Computed effects of sequence swaps in a nanobody against an anti-sigma factor antagonist

The target is an anti-sigma factor antagonist from Phycisphaerae, and the sequence shown may be one domain of it.

Target sequence: MNDRTPLKVTTSDHDGARVLHPQGEIGYQEAPEFRTFVRAAFDAKPRAVVVDLGGVAYMGTPGVATLVEGLQISKRVGIPLVVAAMNDRVRAIFEIARLHTVFKIAASVDEAVKP

Starting nanobody sequence, numbered straight along the chain: QVQLVESGGGLVQAGGSLRLSCAASESIRSFIGVGWFRQAPGPEREFVATIMMEDGDTYYRNSVKGRFTISRDNAKNTVYLQMNNMKPEDTAVYYCAALVLDEDEDGELKVYWGQGTQVTVSS

Here is the predicted structure of the unmutated complex.
Amino acid sequence: MNDRTPLKVTTSDHDGARVLHPQGEIGYQEAPEFRTFVRAAFDAKPRAVVVDLGGVAYMGTPGVATLVEGLQISKRVGIPLVVAAMNDRVRAIFEIARLHTVFKIAASVDEAVKP
Amino acid sequence: QVQLVESGGGLVQAGGSLRLSCAASESIRSFIGVGWFRQAPGPEREFVATIMMEDGDTYYRNSVKGRFTISRDNAKNTVYLQMNNMKPEDTAVYYCAALVLDEDEDGELKVYWGQGTQVTVSS
């Protein structure tokens, strides 16, 4: 990965769970678009929302803030949010910042989508 | 760039104590937090403990709660891990890592790692 990878987000459905697949980096410039996808995922009223971080090489403060906003929506509407497939760099950010104590975290999307 | 140097590792008998130090090249007051991680023979580092620099709040992996204490000395730019009542399963290379916000960039979060210090607990 050179300087920055443009953000691309795709969605998929697994047994009523809505899965977001962001690819690239989620910094200040990318966060507004990512937030739109997160909100839309909850608006679809799925069984659960899963954010697949397997394609995310880098996450800045605005990306983390967007996930925290997603957690707030999750609690308000009663739809679980699961964060999945973090690489070592992103996982270390979560663990140092204690975010692993507030998010549901799965090692893979397959685990995250299990009923 | 932030540099971290761990020290204090070594050989200890089961039930013994060690104190690890993580000395930073810059003021730790500016960090978001500092964590300790460890890697035994195996594929991944595992989380041990973290301290948040703003308020000093701490969090520990369940298996070390009550035995390990993370602390800091802002004047010495050093974070410590006091390890008491050590067990053979605590044997690992221990790493400190600092989480830093790059205010000049797009809110970039960076993690800086030390080179590690070996801890061996004999039965």

All structures here are modelled, and every effect on binding is a computed judgement, drawn from how a structure prediction model rated the interface, not a measurement.

1. Step 1 puts lysine in place of Gly35, in the first CDR loop of the nanobody. Compared with the starting design, which serves as the first parent sequence, predicted binding is sharply reduced. Gly35 makes only light contact with the target's Ile96. With lysine there, the model no longer settles on a trustworthy placement, so no new contacts can be read. A likely reason is that a long, charged side chain is poorly suited to a spot occupied by glycine beside a greasy isoleucine. Gly35 stays.

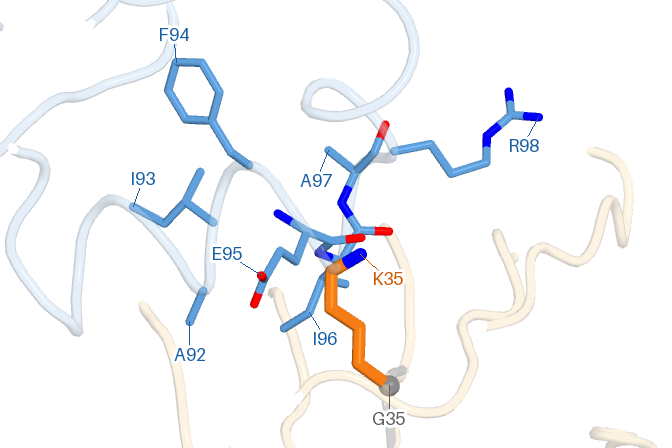
Lysine in place of Gly35, laid onto the earlier design's pose, with the old side chain in gray, the new one in orange and target residues including Ile93, Glu95 and Ile96 in blue. Only one of the repeated predictions is pictured each time, with dashes for its possible hydrogen bonds; the text counts only contacts that most of the models share.

2. Step 2 puts serine in place of Ala97, at the start of the third CDR loop. The predicted effect is negative, and Ala97 is kept. Both residues only graze the target's Ile96, so the direct contact hardly changes. The differences lie further along the loop: Asp106 loses its salt bridge with the target's Arg4, Glu108 trades its salt bridge with Arg89 for one with Arg4, and Val111 no longer packs against Ala92. The added hydroxyl may be less at home than a plain methyl group beside Ile96, but the contacts alone do not settle this.

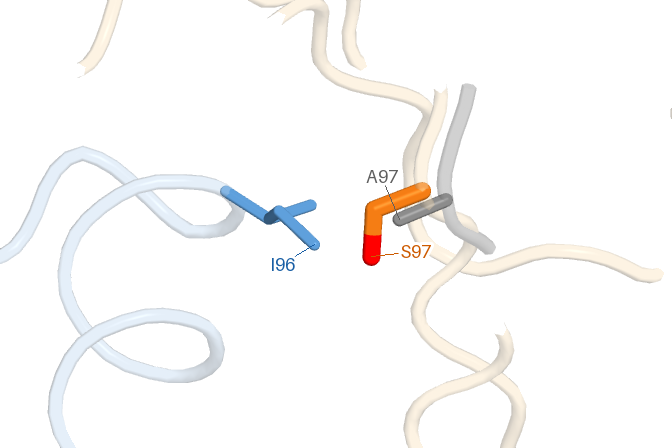
Serine in place of Ala97, with the target's Ile96.

3. Step 3 puts serine in place of Asp57, in the second CDR loop. Predicted affinity increases, and the swap is carried forward into the parent sequence. Asp57 forms a salt bridge with the target's Arg98; Ser57 makes a hydrogen bond to the same arginine instead. On paper this exchanges a stronger type of contact for a milder one. One possible reason for the gain is that a small neutral side chain gives up less contact with water than a charged one when it is buried.

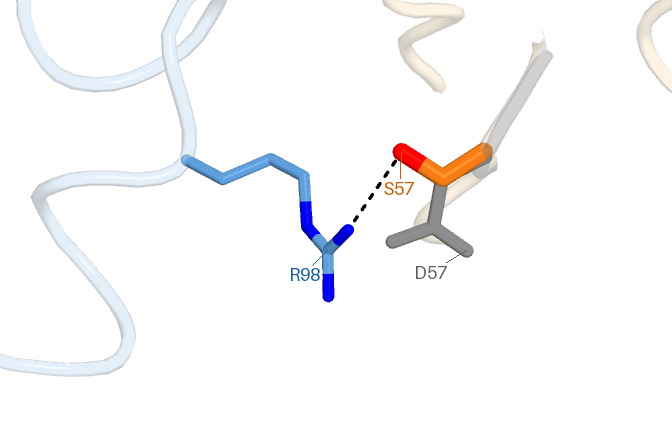
Serine in place of Asp57, with the target's Arg98.

4. Step 4 makes two swaps in the third CDR loop, valine in place of Leu101 and arginine in place of Glu108. Predicted binding is improved over the parent sequence, and both swaps are carried forward. Leu101 had only a light touch on the target's Thr61, whereas Val101 packs against it. Glu108 packed on Tyr58; Arg108 keeps that contact and adds a salt bridge with Glu25. Nearby, Leu109 gains packing on Met59 and Val111 on Ile96, while the backbone of Gly107 loses one hydrogen bond to Thr61. The opposite charges of Arg108 and Glu25 probably help, but the two swaps arrive together and their shares cannot be separated.

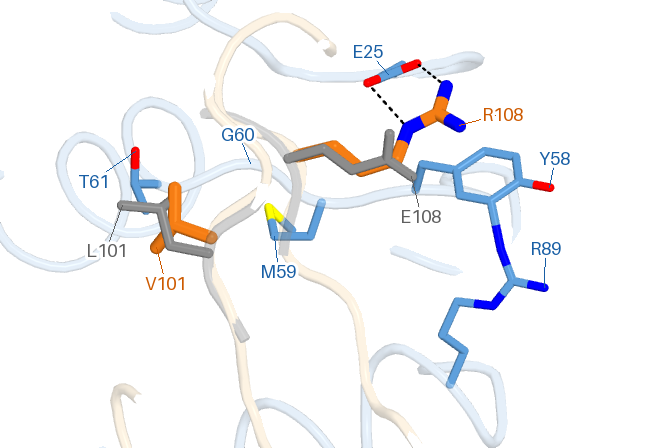
Arginine in place of Glu108 and valine in place of Leu101, with target residues including Glu25, Tyr58 and Thr61.

5. Step 5 makes three neighbouring swaps in the second CDR loop: glutamate in place of Ser57, proline in place of Thr58 and histidine in place of Tyr59. The predicted effect of the set is negative, so none is kept. The hydrogen bond from Ser57 to the target's Arg98 gives way to one from the backbone of Glu57. Position 58 makes only slight contact with Arg98 either way. Tyr59 packs on Arg98, His100 and Thr101, while His59 loses His100. Thr50 also loses its hydrogen bond to the backbone of Ile96. The smaller ring of histidine may cover less of this surface, though no single swap can be blamed.

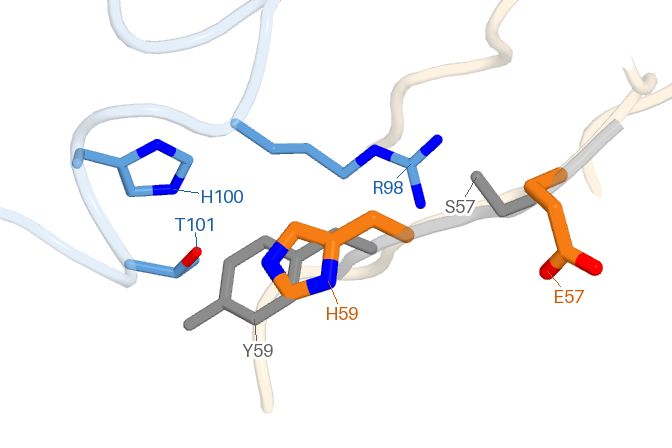
Histidine in place of Tyr59 and glutamate in place of Ser57, with the target's Arg98, His100 and Thr101.

6. Step 6 puts arginine in place of Met52, in the second CDR loop. Predicted affinity decreases, and the parent sequence keeps its methionine. Met52 packs on the target's Ala97 and Arg98. Arg52 instead brings a positive charge close to Arg98, also positive, and Phe47 loses its packing on His100. Repulsion between like charges is the simplest explanation, and here the swap is tested alone.

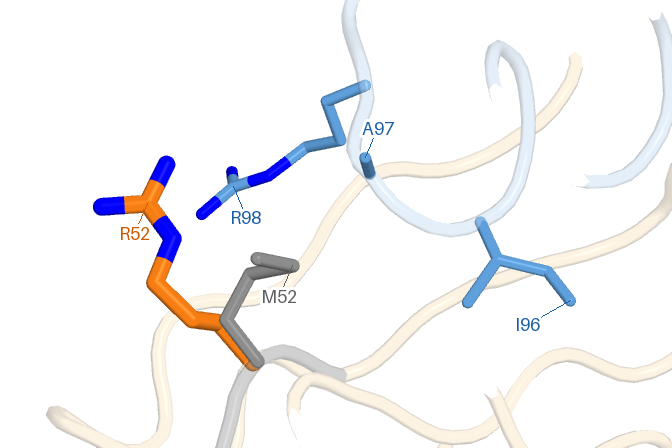
Arginine in place of Met52, with the target's Ile96, Ala97 and Arg98.

7. Step 7 pairs threonine in place of Gly35 with proline in place of Ala97. Predicted binding is greatly reduced, and both original residues remain. Each lightly touches the target's Ile96 in the parent sequence; with the pair changed, the model offers no dependable arrangement of the complex. Both new side chains are bulkier than the ones they replace, which may disturb a close fit near Ile96. The pair does not show which swap matters more.

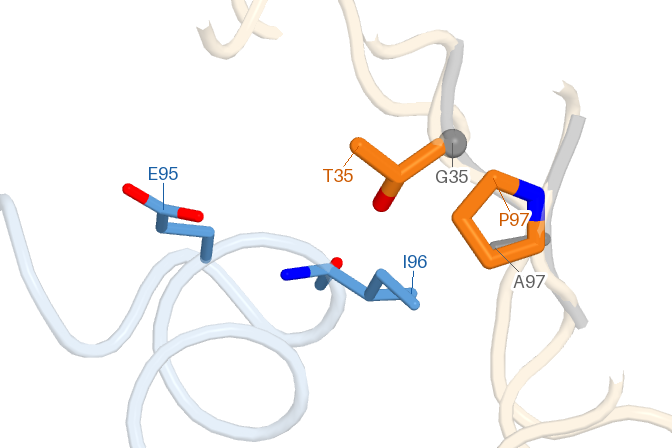
Threonine in place of Gly35 and proline in place of Ala97, laid onto the earlier design's pose, with the target's Glu95 and Ile96.

8. Step 8 puts arginine in place of Glu105, in the third CDR loop. Predicted binding is essentially unchanged, and the swap is not adopted. Glu105 and Arg105 alike come only marginally near the target's Glu25. Even a full reversal of charge seems to matter little where contact is so slight.

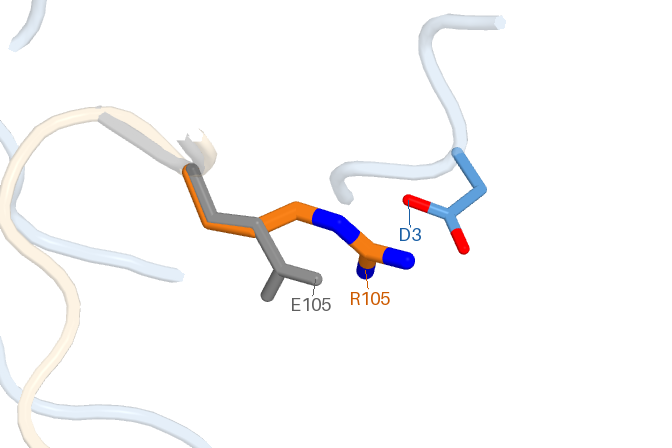
Arginine in place of Glu105, with the target's Asp3.

9. Step 9 combines lysine in place of Gly35 with threonine in place of Leu99, the latter in the third CDR loop. The predicted effect is strongly negative, and neither swap is kept. Leu99 packs on the target's Ile93, Ile96 and Ala97, a greasy patch that the shorter, more polar threonine would probably fill less well. The model gives no reliable pose for the pair, however, and lysine at position 35 does similar damage by itself in step 1, so the part played by Thr99 stays uncertain.

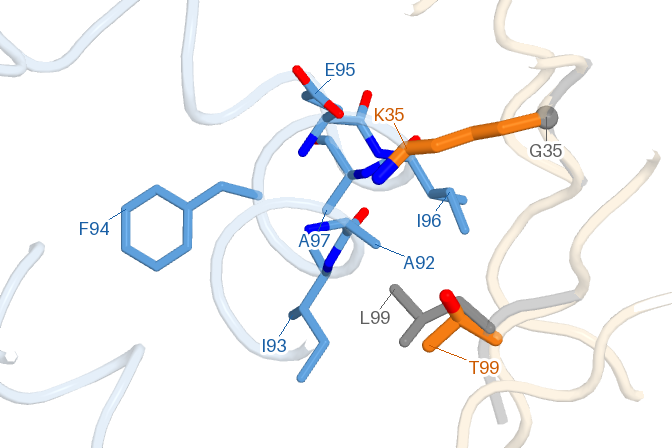
Threonine in place of Leu99 and lysine in place of Gly35, laid onto the earlier design's pose, with target residues including Ile93, Ile96 and Ala97.

10. Step 10 makes three swaps: tryptophan in place of Gly35, threonine in place of Tyr59 and valine in place of Arg108. Predicted affinity decreases steeply, and the parent sequence stands. The set puts at risk the light contact of Gly35 with the target's Ile96, the packing of Tyr59 on Arg98, His100 and Thr101, and the salt bridge of Arg108 with Glu25. Valine has no charge with which to replace that bridge. The complex is not confidently placed, so the loss cannot be divided among the three.

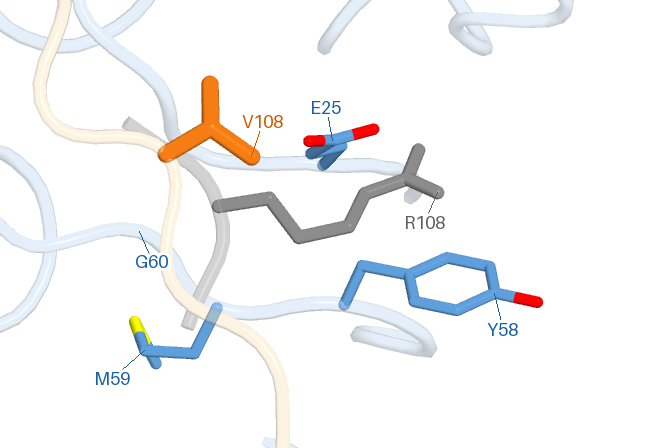
Valine in place of Arg108, laid onto the earlier design's pose, with the target's Glu25, Tyr58, Met59 and Gly60.

11. Step 11 makes three swaps in the third CDR loop: methionine in place of Leu99, leucine in place of Gly107 and proline in place of Leu109. Predicted binding is much reduced, and all three are dropped. In the parent sequence, Gly107 and Leu109 form backbone-to-backbone hydrogen bonds with the target's Thr61 and Met59, while the side chains of Leu99 and Leu109 cover a greasy surface that includes Ile93. Proline lacks the backbone hydrogen that other residues can donate, which may be one cause. With no settled pose, the three effects remain tangled.

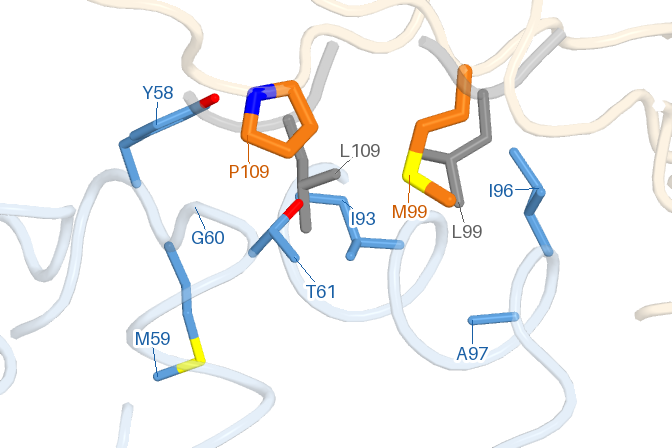
Proline in place of Leu109 and methionine in place of Leu99, with target residues including Met59, Thr61, Ile93 and Ile96.

12. Step 12 puts glycine in place of Asp106, in the third CDR loop. Predicted affinity stays about level, and the swap is not adopted. Asp106 has a salt bridge with the target's Arg4, packs on Gly27 and Tyr28, and hydrogen-bonds to the backbone of Tyr28, but it also sits near the like-charged Glu30. Gly106 only skims Gly27 and Tyr28. Favourable and unfavourable charge contacts vanish together, which may explain the even result.

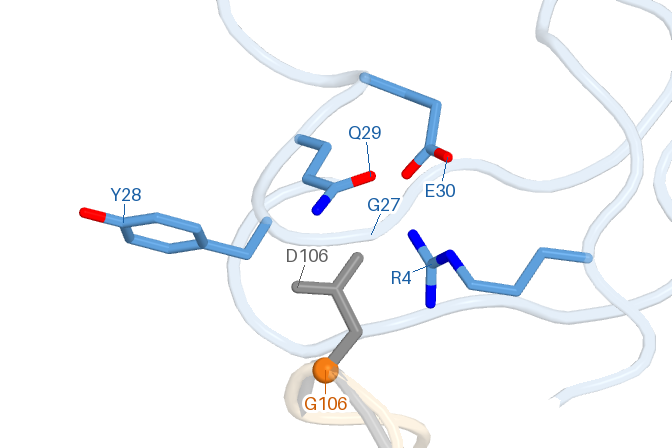
Glycine in place of Asp106, with target residues including Arg4, Tyr28 and Glu30.

13. Step 13 makes three swaps: alanine in place of Gly33, leucine in place of Met52 and arginine in place of Tyr59. The predicted effect is heavily negative, and the parent sequence is retained. Ala33 gains packing on the target's Ile96, yet Leu52 has only faint contact with Ile96 and Arg98 where Met52 packed on Ala97 and Arg98. Arg59 still packs on Arg98 but loses His100 and Thr101. A second positive charge against Arg98 is a plausible part of the problem, although the swaps are not tested separately.

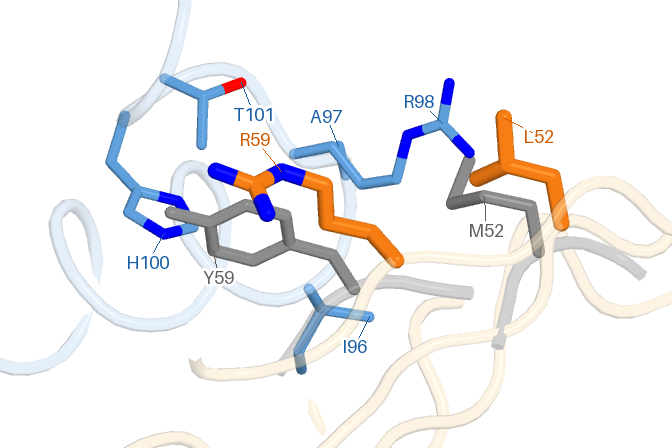
Arginine in place of Tyr59 and leucine in place of Met52, with target residues including Ile96, Arg98 and His100.

14. Step 14 makes three swaps in the third CDR loop: arginine in place of Glu105, glycine in place of Asp106 and isoleucine in place of Lys110. Predicted binding is improved, and all three join the parent sequence. The backbone of Arg105 now hydrogen-bonds to the target's Arg4, and Gly106 forms a backbone-to-backbone hydrogen bond with Tyr28, replacing the side-chain contacts of Asp106. Position 110 has no steady target contact before or after. The first two swaps are each neutral alone in steps 8 and 12, so the gain may come from Ile110 or from the combination; the contacts do not decide.

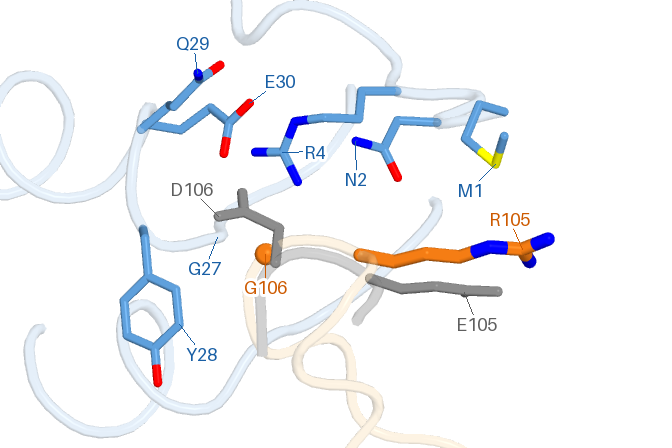
Glycine in place of Asp106 and arginine in place of Glu105, with target residues including Arg4, Tyr28 and Glu30.

15. Step 15 makes three swaps: phenylalanine in place of Thr50, tyrosine in place of Leu99 and glutamine in place of Gly107. Predicted affinity decreases by a wide margin, and none is kept. Thr50 hydrogen-bonds to the backbone of the target's Ile96 and packs on Ile96 and Arg98; Leu99 packs on Ile93 and Ile96; Gly107 shares a backbone hydrogen bond with Thr61. Phenylalanine cannot make a side-chain hydrogen bond like threonine's, and all three replacements are larger. The model finds no confident placement, so individual effects are unknown.

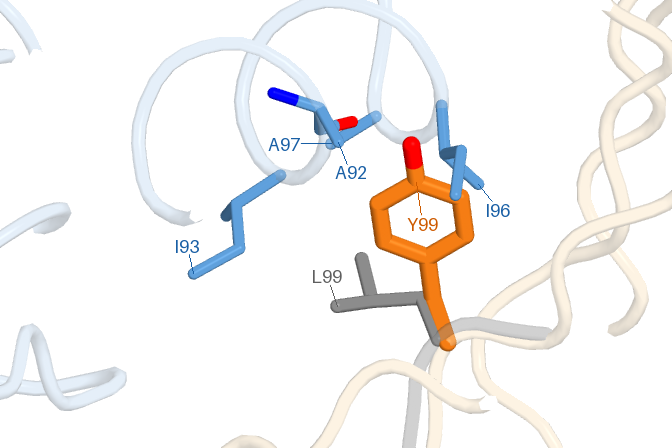
Tyrosine in place of Leu99, laid onto the earlier design's pose, with the target's Ala92, Ile93, Ile96 and Ala97.

16. Step 16 puts phenylalanine in place of Asp104, in the third CDR loop. Predicted binding is roughly unchanged, and Asp104 remains. Neither residue has a steady contact with the target, which fits the flat result. The backbone hydrogen bond from Arg105 to the target's Arg4 disappears, without an evident penalty.

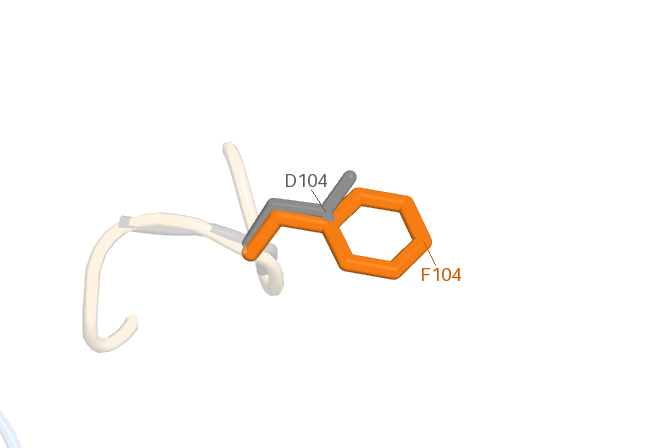
Phenylalanine in place of Asp104, with no target residue close enough to be drawn.

17. Step 17 makes three swaps: aspartate in place of Ser57, glutamate in place of Arg105 and glutamate in place of Arg108. The predicted effect is strongly negative, and the parent sequence is unchanged. Asp57 forms a salt bridge with the target's Arg98, and Glu108 forms one with Arg89, but the bridge between Arg108 and Glu25 is lost. Glu105 merely brushes Tyr58, Gly106 loses its backbone hydrogen bond with Tyr28, and Val111 no longer packs on Ala92. Negative charge at position 108 may suit the nearby Glu25 poorly, but the three swaps cannot be told apart.

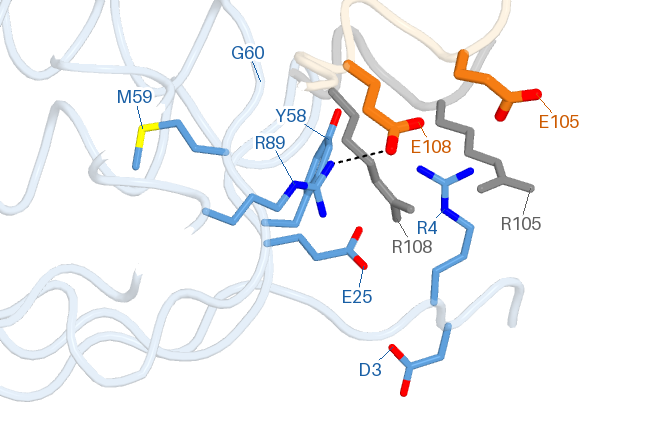
Glutamate in place of Arg108 and of Arg105, with target residues including Arg4, Glu25, Tyr58 and Arg89.

The best design overall is the parent sequence set at step 14. It carries Ser57, Val101, Arg105, Gly106, Arg108 and Ile110, and its predicted binding is far better than that of the starting design.

Final nanobody sequence: QVQLVESGGGLVQAGGSLRLSCAASESIRSFIGVGWFRQAPGPEREFVATIMMEDGSTYYRNSVKGRFTISRDNAKNTVYLQMNNMKPEDTAVYYCAALVVDEDRGGRLIVYWGQGTQVTVSS

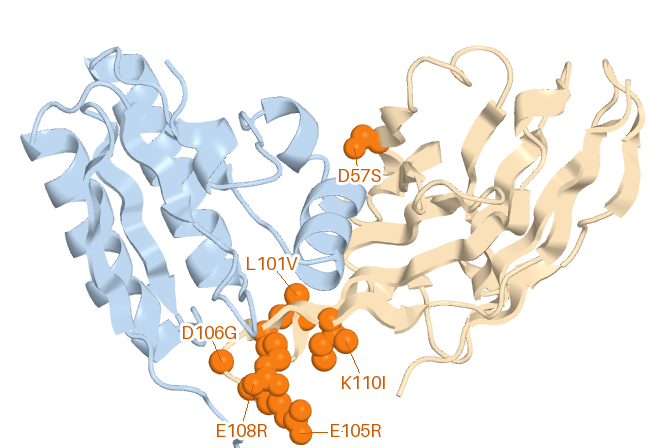
The whole final complex, with the target in pale blue, the nanobody in pale orange and the side chains that differ from the start as orange spheres.

For this target, the predictions favor a nanobody that covers the greasy surface around Ile93 and Ile96 and meets the charged residues at its edges selectively. Leu99, Leu109 and Val111 supply greasy side chains there, with Phe37, Phe47 and Trp113 adding aromatic contacts from the framework. Every set that replaces Leu99 or Leu109 is predicted to bind much less well, though always alongside other swaps; Val111 and the three aromatics are never varied.

Close to Ile96, the predictions favor small residues. Lysine alone at Gly35 is strongly unfavorable, and threonine or tryptophan there appears only in sets that fare as badly. Ala97 is also best left alone: serine is worse by itself, and proline fails alongside a swap at position 35.

Around the target's Arg98, the favored side chains are neutral: Thr50, Met52, Ser57 and Tyr59. Arginine at position 52 is unfavorable on its own, and serine is better than aspartate at position 57. Replacements for Tyr59 all come in losing sets, so its value is likely but not isolated.

In the third CDR loop, Gly107 is worth keeping for its backbone pairing with Thr61, with the caution that its replacements are tested only in groups. Arg108 opposite Glu25 is favored, though its gain arrives together with Val101. Positions 104, 105 and 106 tolerate single swaps, which leaves them open to further change. Ile110 belongs to a favorable set, but its own contribution is unproven.

The broader lesson is that a salt bridge is not automatically a gain. In these predictions, a neutral partner for Arg98 does better than a charged one, and losing the bridge between Asp106 and Arg4 costs little.